# Tuning a nanobody against thioredoxin

The target is bacterial thioredoxin: MVLKFTDANFEDEVINSDMPVLVDFWAEWCGPCRMIAPIIERLAIDYLGQVKVGKLNVDENRETAIALGIMSIPTVMIFKDGKVLDTIIGYQPENVFREKIEKALKK

The starting nanobody, numbered sequentially rather than by an antibody scheme: QVKLQESGGGLVQPGESLTLSCAVSVRISDAEESGWYRQAPGKQREMVASITSGGKTNYLDSVKGRFTVSRDNTKNTVKLQMNSLKPEDTAIYYCNAGYQEGNVIELYWGQGTQVTVSS

Structure prediction before any mutation:
Amino acid sequence: MVLKFTDANFEDEVINSDMPVLVDFWAEWCGPCRMIAPIIERLAIDYLGQVKVGKLNVDENRETAIALGIMSIPTVMIFKDGKVLDTIIGYQPENVFREKIEKALKK
Amino acid sequence: QVKLQESGGGLVQPGESLTLSCAVSVRISDAEESGWYRQAPGKQREMVASITSGGKTNYLDSVKGRFTVSRDNTKNTVKLQMNSLKPEDTAIYYCNAGYQEGNVIELYWGQGTQVTVSS
Repeated sequence: MVLKFTDANFEDEVINSDMPVLVDFWAEWCGPCRMIAPIIERLAIDYLGQVKVGKLNVDENRETAIALGIMSIPTVMIFKDGKVLDTIIGYQPENVFREKIEKALKK
Repeated sequence: QVKLQESGGGLVQPGESLTLSCAVSVRISDAEESGWYRQAPGKQREMVASITSGGKTNYLDSVKGRFTVSRDNTKNTVKLQMNSLKPEDTAIYYCNAGYQEGNVIELYWGQGTQVTVSS
């Protein structure tokens, strides 16, 4: 259920999305990124049909990472209506992600 | 903060070799990962070679056997030995390094060095 976002599909899948989008910016070698991966997977299941949840590998997709100013990982951004609504930097407990998702769903 | 500076780029003929060097202002042995990326005009930036703190290397398939990444912990440099260069290797080459600071990895990039392989 966790989508794969890339430089090629980011505009269509994230910017032009009809629902909020949570994007996990990560890299294969990043230890803290692996710590949030189970959280991202649970969120994808729990918010299916309400929030689009996916990952973007910053080593493979440098154009998007640079354009969004990703200077550290893991970084999670929540998009709504094509704009960054919230940013979560570093490992955080699952409830932090859920609170930000719920905020995005309420407006 | 952390500064990265590439050198060693230039114009070469097919089949020739170049060595890129990336000087890092802090201890390179402390980086979780460091390595080299490249970007040709109009193309996506792609990982070319990386080396982890434990010394594990990873390579783009098209450069395996031709390129070698290494660290010189004494000089605080990351090097890319590029052998058997092809026109397809023409790009700006960027070095990077990631350092763990608390529960996050901070990413640092150089400004790039041009490598041109004549066709």

Every structure and every shift in binding here is predicted, not measured.

## Mutant 1

As long as G98D, I105K, E106D and L107I are included, the binder is predicted to fall far short of the starting design. No reliable bound structure emerges. In the original CDR3 loop, I105 rests against the target's W29, C30 and P32, and L107 against its W29, M71 and I73. Lysine plausibly suits this greasy patch poorly, though any of the changes could contribute.

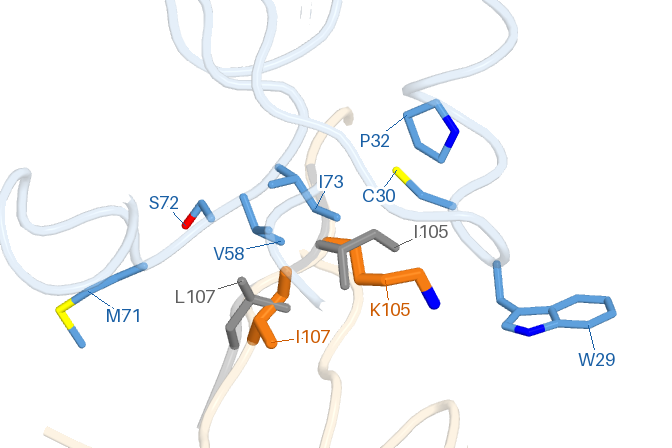
I105K and L107I near target W29, P32 and I73, with old side chains gray, new ones orange and target residues blue. In every panel, a dashed line is a polar contact in that particular model; some don't hold up in repeat predictions, and the text doesn't count them.

## Mutant 2

Under E33K, Q100E, I105V and E106L, predicted affinity moves upward. In CDR1, K33 still touches the target's W29 but removes a negative charge beside its D59, which may relieve repulsion. E100 settles against target P32, V105 keeps isoleucine's contacts, including a backbone hydrogen bond to target I73, and L106 stays peripheral. The whole set carries forward as the current lead.

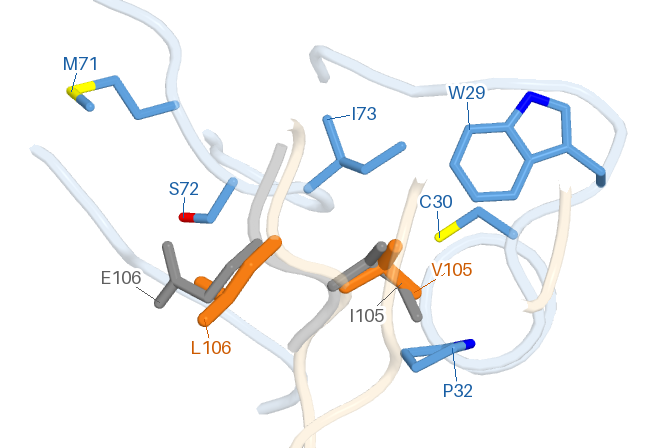
I105V and E106L near target W29, P32, S72 and I73.

## Mutant 3

The binder with E32D, K33Y, G54A and L107D is predicted to badly underperform the current lead, and has no dependable pose. One suspect is D107, which puts a charge where leucine nestles among the target's W29, M71 and I73.

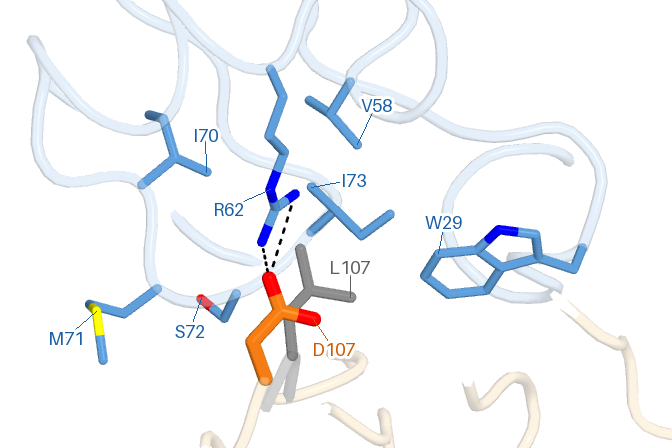
L107D near target W29, M71 and I73.

## Mutant 4

In terms of binding the target, S29A and V104M presumably leave the binder on par with the current lead, so neither is kept. Binder position 29 makes no lasting contact either way. In CDR3, methionine still touches target S72 but trades valine's contacts with I73 and G90 for I89, perhaps an even exchange.

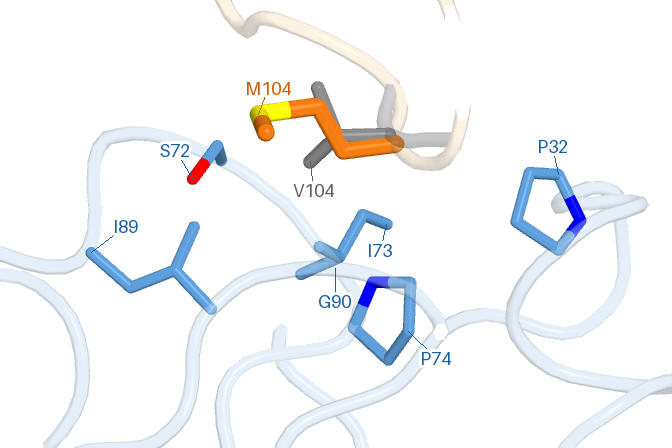
V104M near target S72, I73, I89 and G90.

## Mutant 5

If S34A and N58T are made, binding is predicted to be better, and this mutant becomes the current lead. Neither position, in CDR1 and CDR2 respectively, steadily touches the target, so direct contacts don't explain the gain. The framework does shift: Y37 leans on target R62 instead of D59, Q44 meets E63, and R45 leaves the like-charged R62 for I66.

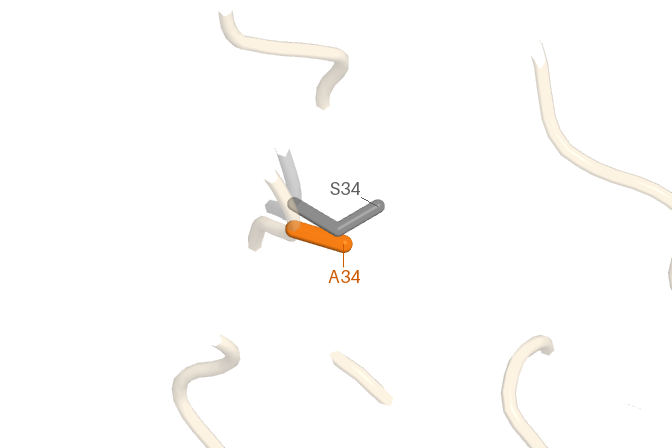
S34A, with no target residue close enough to draw.

## Mutant 6

As long as K33Y and L106Y are included, the binder is expected to underperform the current lead. By now K33 forms a salt bridge with the target's D59, which tyrosine gives up while still touching W29. Y106 gains contact with target S72, but the binder's R45 returns to its unfavorable spot beside target R62. The lost charge pair is a plausible cost.

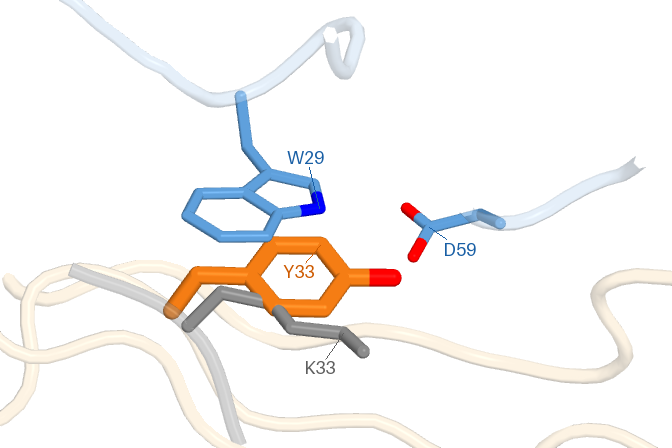
K33Y near target W29 and D59.

## Mutant 7

Under G98L and L107Q, predicted affinity drops steeply, and the model finds no convincing complex. Glutamine brings a polar amide into leucine's hydrophobic seat between the target's W29, M71 and I73. Meanwhile L98 adds bulk where glycine only grazes target W29. Either could be responsible.

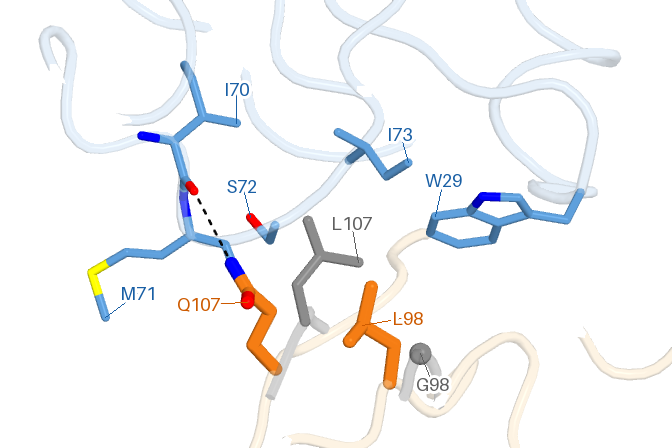
L107Q and G98L near target W29, M71 and I73.

## Mutant 8

The binder with K33P, T52Y, N103P and L106S trails the current lead by a wide predicted margin. In CDR3, N103 lies against the target's G90 and Y91 and hydrogen-bonds to the Y91 backbone. Proline, which has no hydrogen to donate, loses those bonds and only brushes the surface. P33 also drops the salt bridge to target D59. Y52's new contact with target W29 apparently cannot compensate, and S106 remains peripheral.

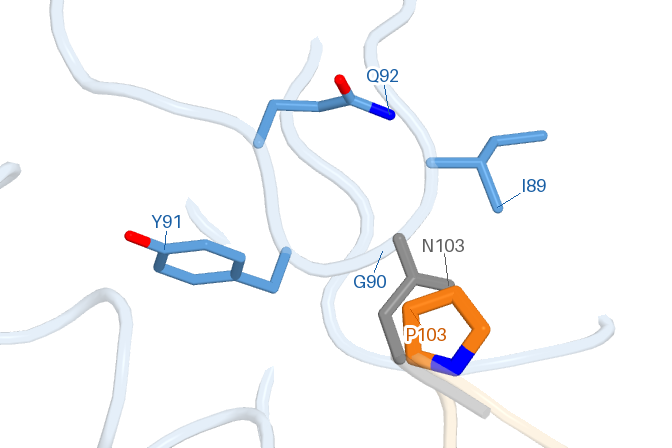
N103P near target G90 and Y91.

## Mutant 9

In terms of binding the target, E32Y and N103F presumably make the binder far inferior to the current lead. The complex cannot be modelled with confidence. Phenylalanine's ring cannot hydrogen-bond to the target's Y91 backbone as asparagine can, and tyrosine may crowd target W29, which E32 already touches.

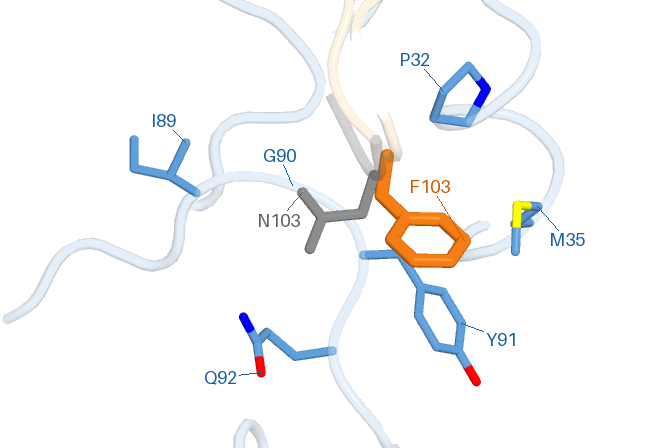
N103F near target P32, G90 and Y91.

## Mutant 10

If E32A, T52G, G98P and L107A are made, binding is likely to be much poorer, with no trustworthy pose. Alanine removes most of the side chain that L107 lays across the target's W29, M71, S72 and I73, and proline may distort CDR3. The other changes also trim residues beside target W29, so the cause is uncertain.

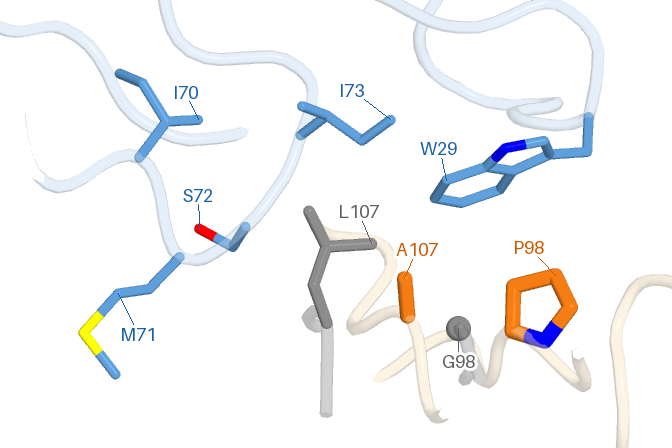
L107A and G98P near target W29, M71 and I73.

## Mutant 11

As long as I28V and E32A are included, the binder is predicted to outbind the current lead, which it replaces. Both sit in CDR1. Position 28 stays clear of the target, while A32 keeps glutamate's contact with target W29. A small, uncharged group may suit that ring better, though V28 could help indirectly. Evidently E32A need not be harmful, despite mutant 10.

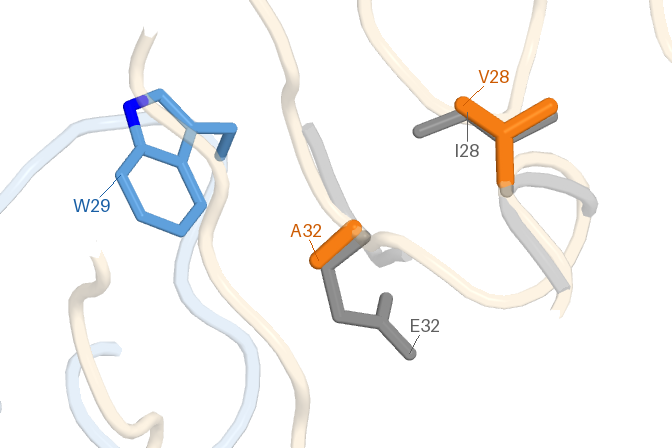
E32A and I28V, with target W29.

## Mutant 12

Under K33W and V104Q, computed affinity falls sharply. W33 touches the target's W29 but cannot pair with D59. Q104 gains a hydrogen bond to target S72 while losing valine's contacts with I73 and G90. Nearby, the binder's E100 stops packing against target P32, as does V105 against I73. The new bond seems a poor return for all this.

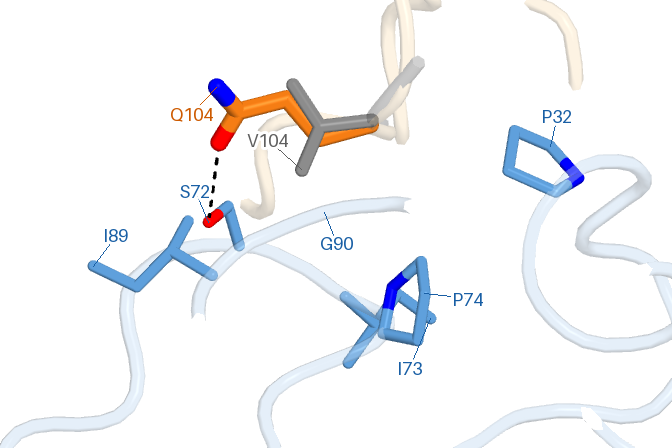
V104Q near target S72, I73 and G90.

## Mutant 13

The binder with E100W and L107V is predicted to lag far behind the current lead, and yields no credible complex. Valine is hydrophobic but shorter than leucine and branched near the backbone, so it may underfill the space by the target's W29 and I73. Tryptophan could also be too large beside target P32.

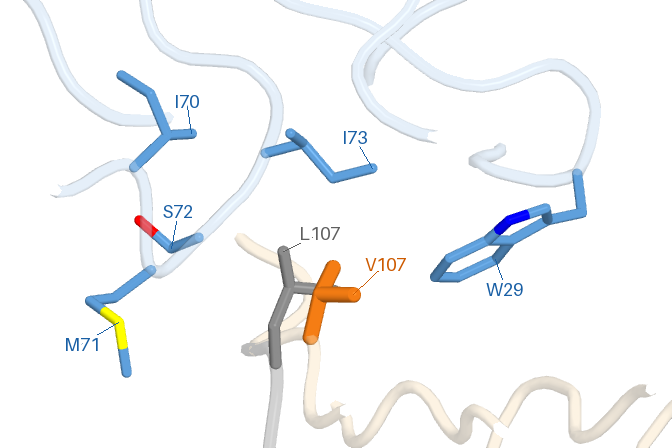
L107V near target W29, M71 and I73.

## Mutant 14

In terms of binding the target, K33R, G98R, V104E and L106D presumably make the binder inferior to the current lead. R33 loses the salt bridge to the target's D59 despite keeping its charge, and R98 takes it over. D106 hydrogen-bonds to target S72, but E104 gives up I73 and G90, and the binder's R45 again sits near target R62. The new polar contacts apparently don't cover these costs.

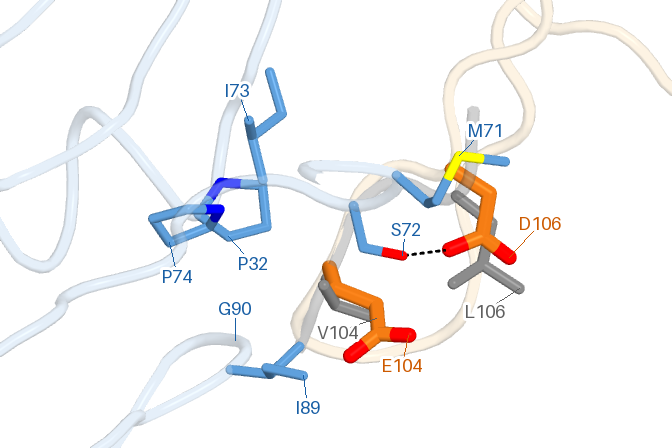
V104E and L106D near target S72, I73 and G90.

## Mutant 15

If Y99F, V104S, L106R and L107F are made, binding is likely to be poorer than the current lead's. F107 preserves leucine's contacts, including its backbone hydrogen bond to the target's M71, and adds I70. S104, however, only skims the surface valine covered, and the binder's Y37 loses its hydrogen bond to target D59. F99 and R106 make little or no contact, so phenylalanine at 107 may be tolerated while the losses come from elsewhere.

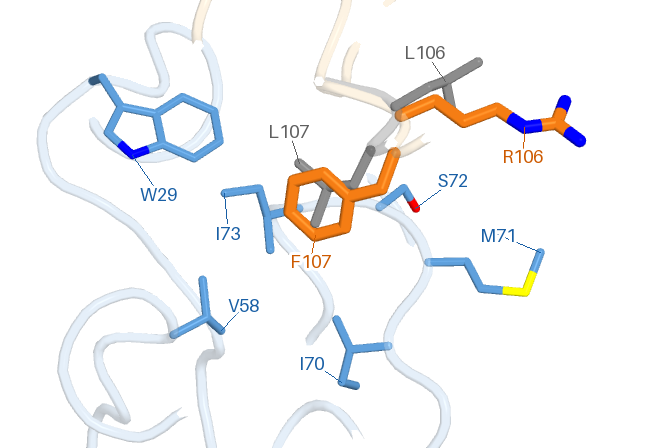
L107F and L106R near target W29, I70, M71 and S72.

## Mutant 16

As long as A32W and L107Y are included, the binder is expected to fall well below the current lead. No reliable pose is found. Tyrosine adds only a hydroxyl to the phenylalanine that held its place in mutant 15. That group may fit poorly, or tryptophan at 32 may crowd the target's W29.

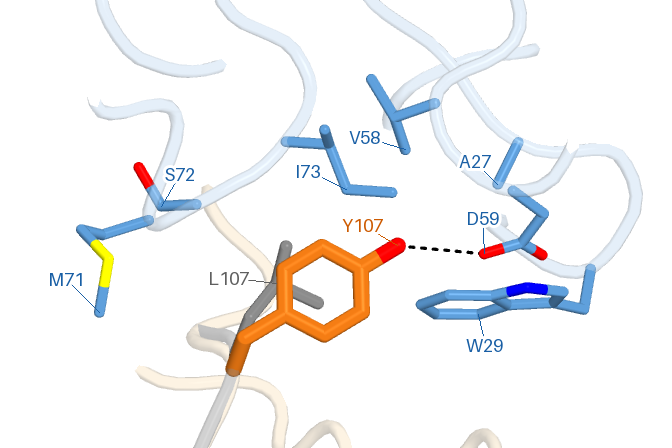
L107Y near target W29, V58, D59 and M71.

## What thioredoxin wants

The best design is mutant 11, which carries I28V, E32A, E33K, S34A, N58T, Q100E, I105V and E106L. Its interface is confidently modelled, and its predicted binding is far better than the starting design's.

Its sequence: QVKLQESGGGLVQPGESLTLSCAVSVRVSDAAKAGWYRQAPGKQREMVASITSGGKTTYLDSVKGRFTVSRDNTKNTVKLQMNSLKPEDTAIYYCNAGYEEGNVVLLYWGQGTQVTVSS

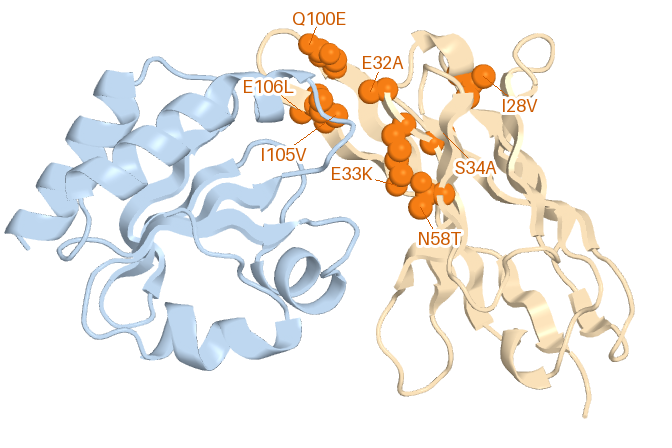
The final complex, with the target pale blue, the binder pale orange and changed side chains as orange spheres.

The predictions favor a CDR3 that hydrogen-bonds along the target's backbone, with N103 at Y91, V105 at I73 and L107 at M71. Around those bonds they favor hydrophobic side chains: valine or methionine at 104, valine at 105 against target W29, C30 and P32, and leucine at 107.

In CDR1, they favor a small residue at 32 beside target W29 and lysine at 33 to pair with D59. The framework's Y37, Q44, R45, M47 and W109 cover the target's D59, R62, E63 and I66.

They argue against polar residues at 104, lysine at 105, aromatics at 32, like charges beside target D59 or R62, and replacing K33, N103 or L107. Since changes always came in groups, these preferences are inferences from recurring patterns.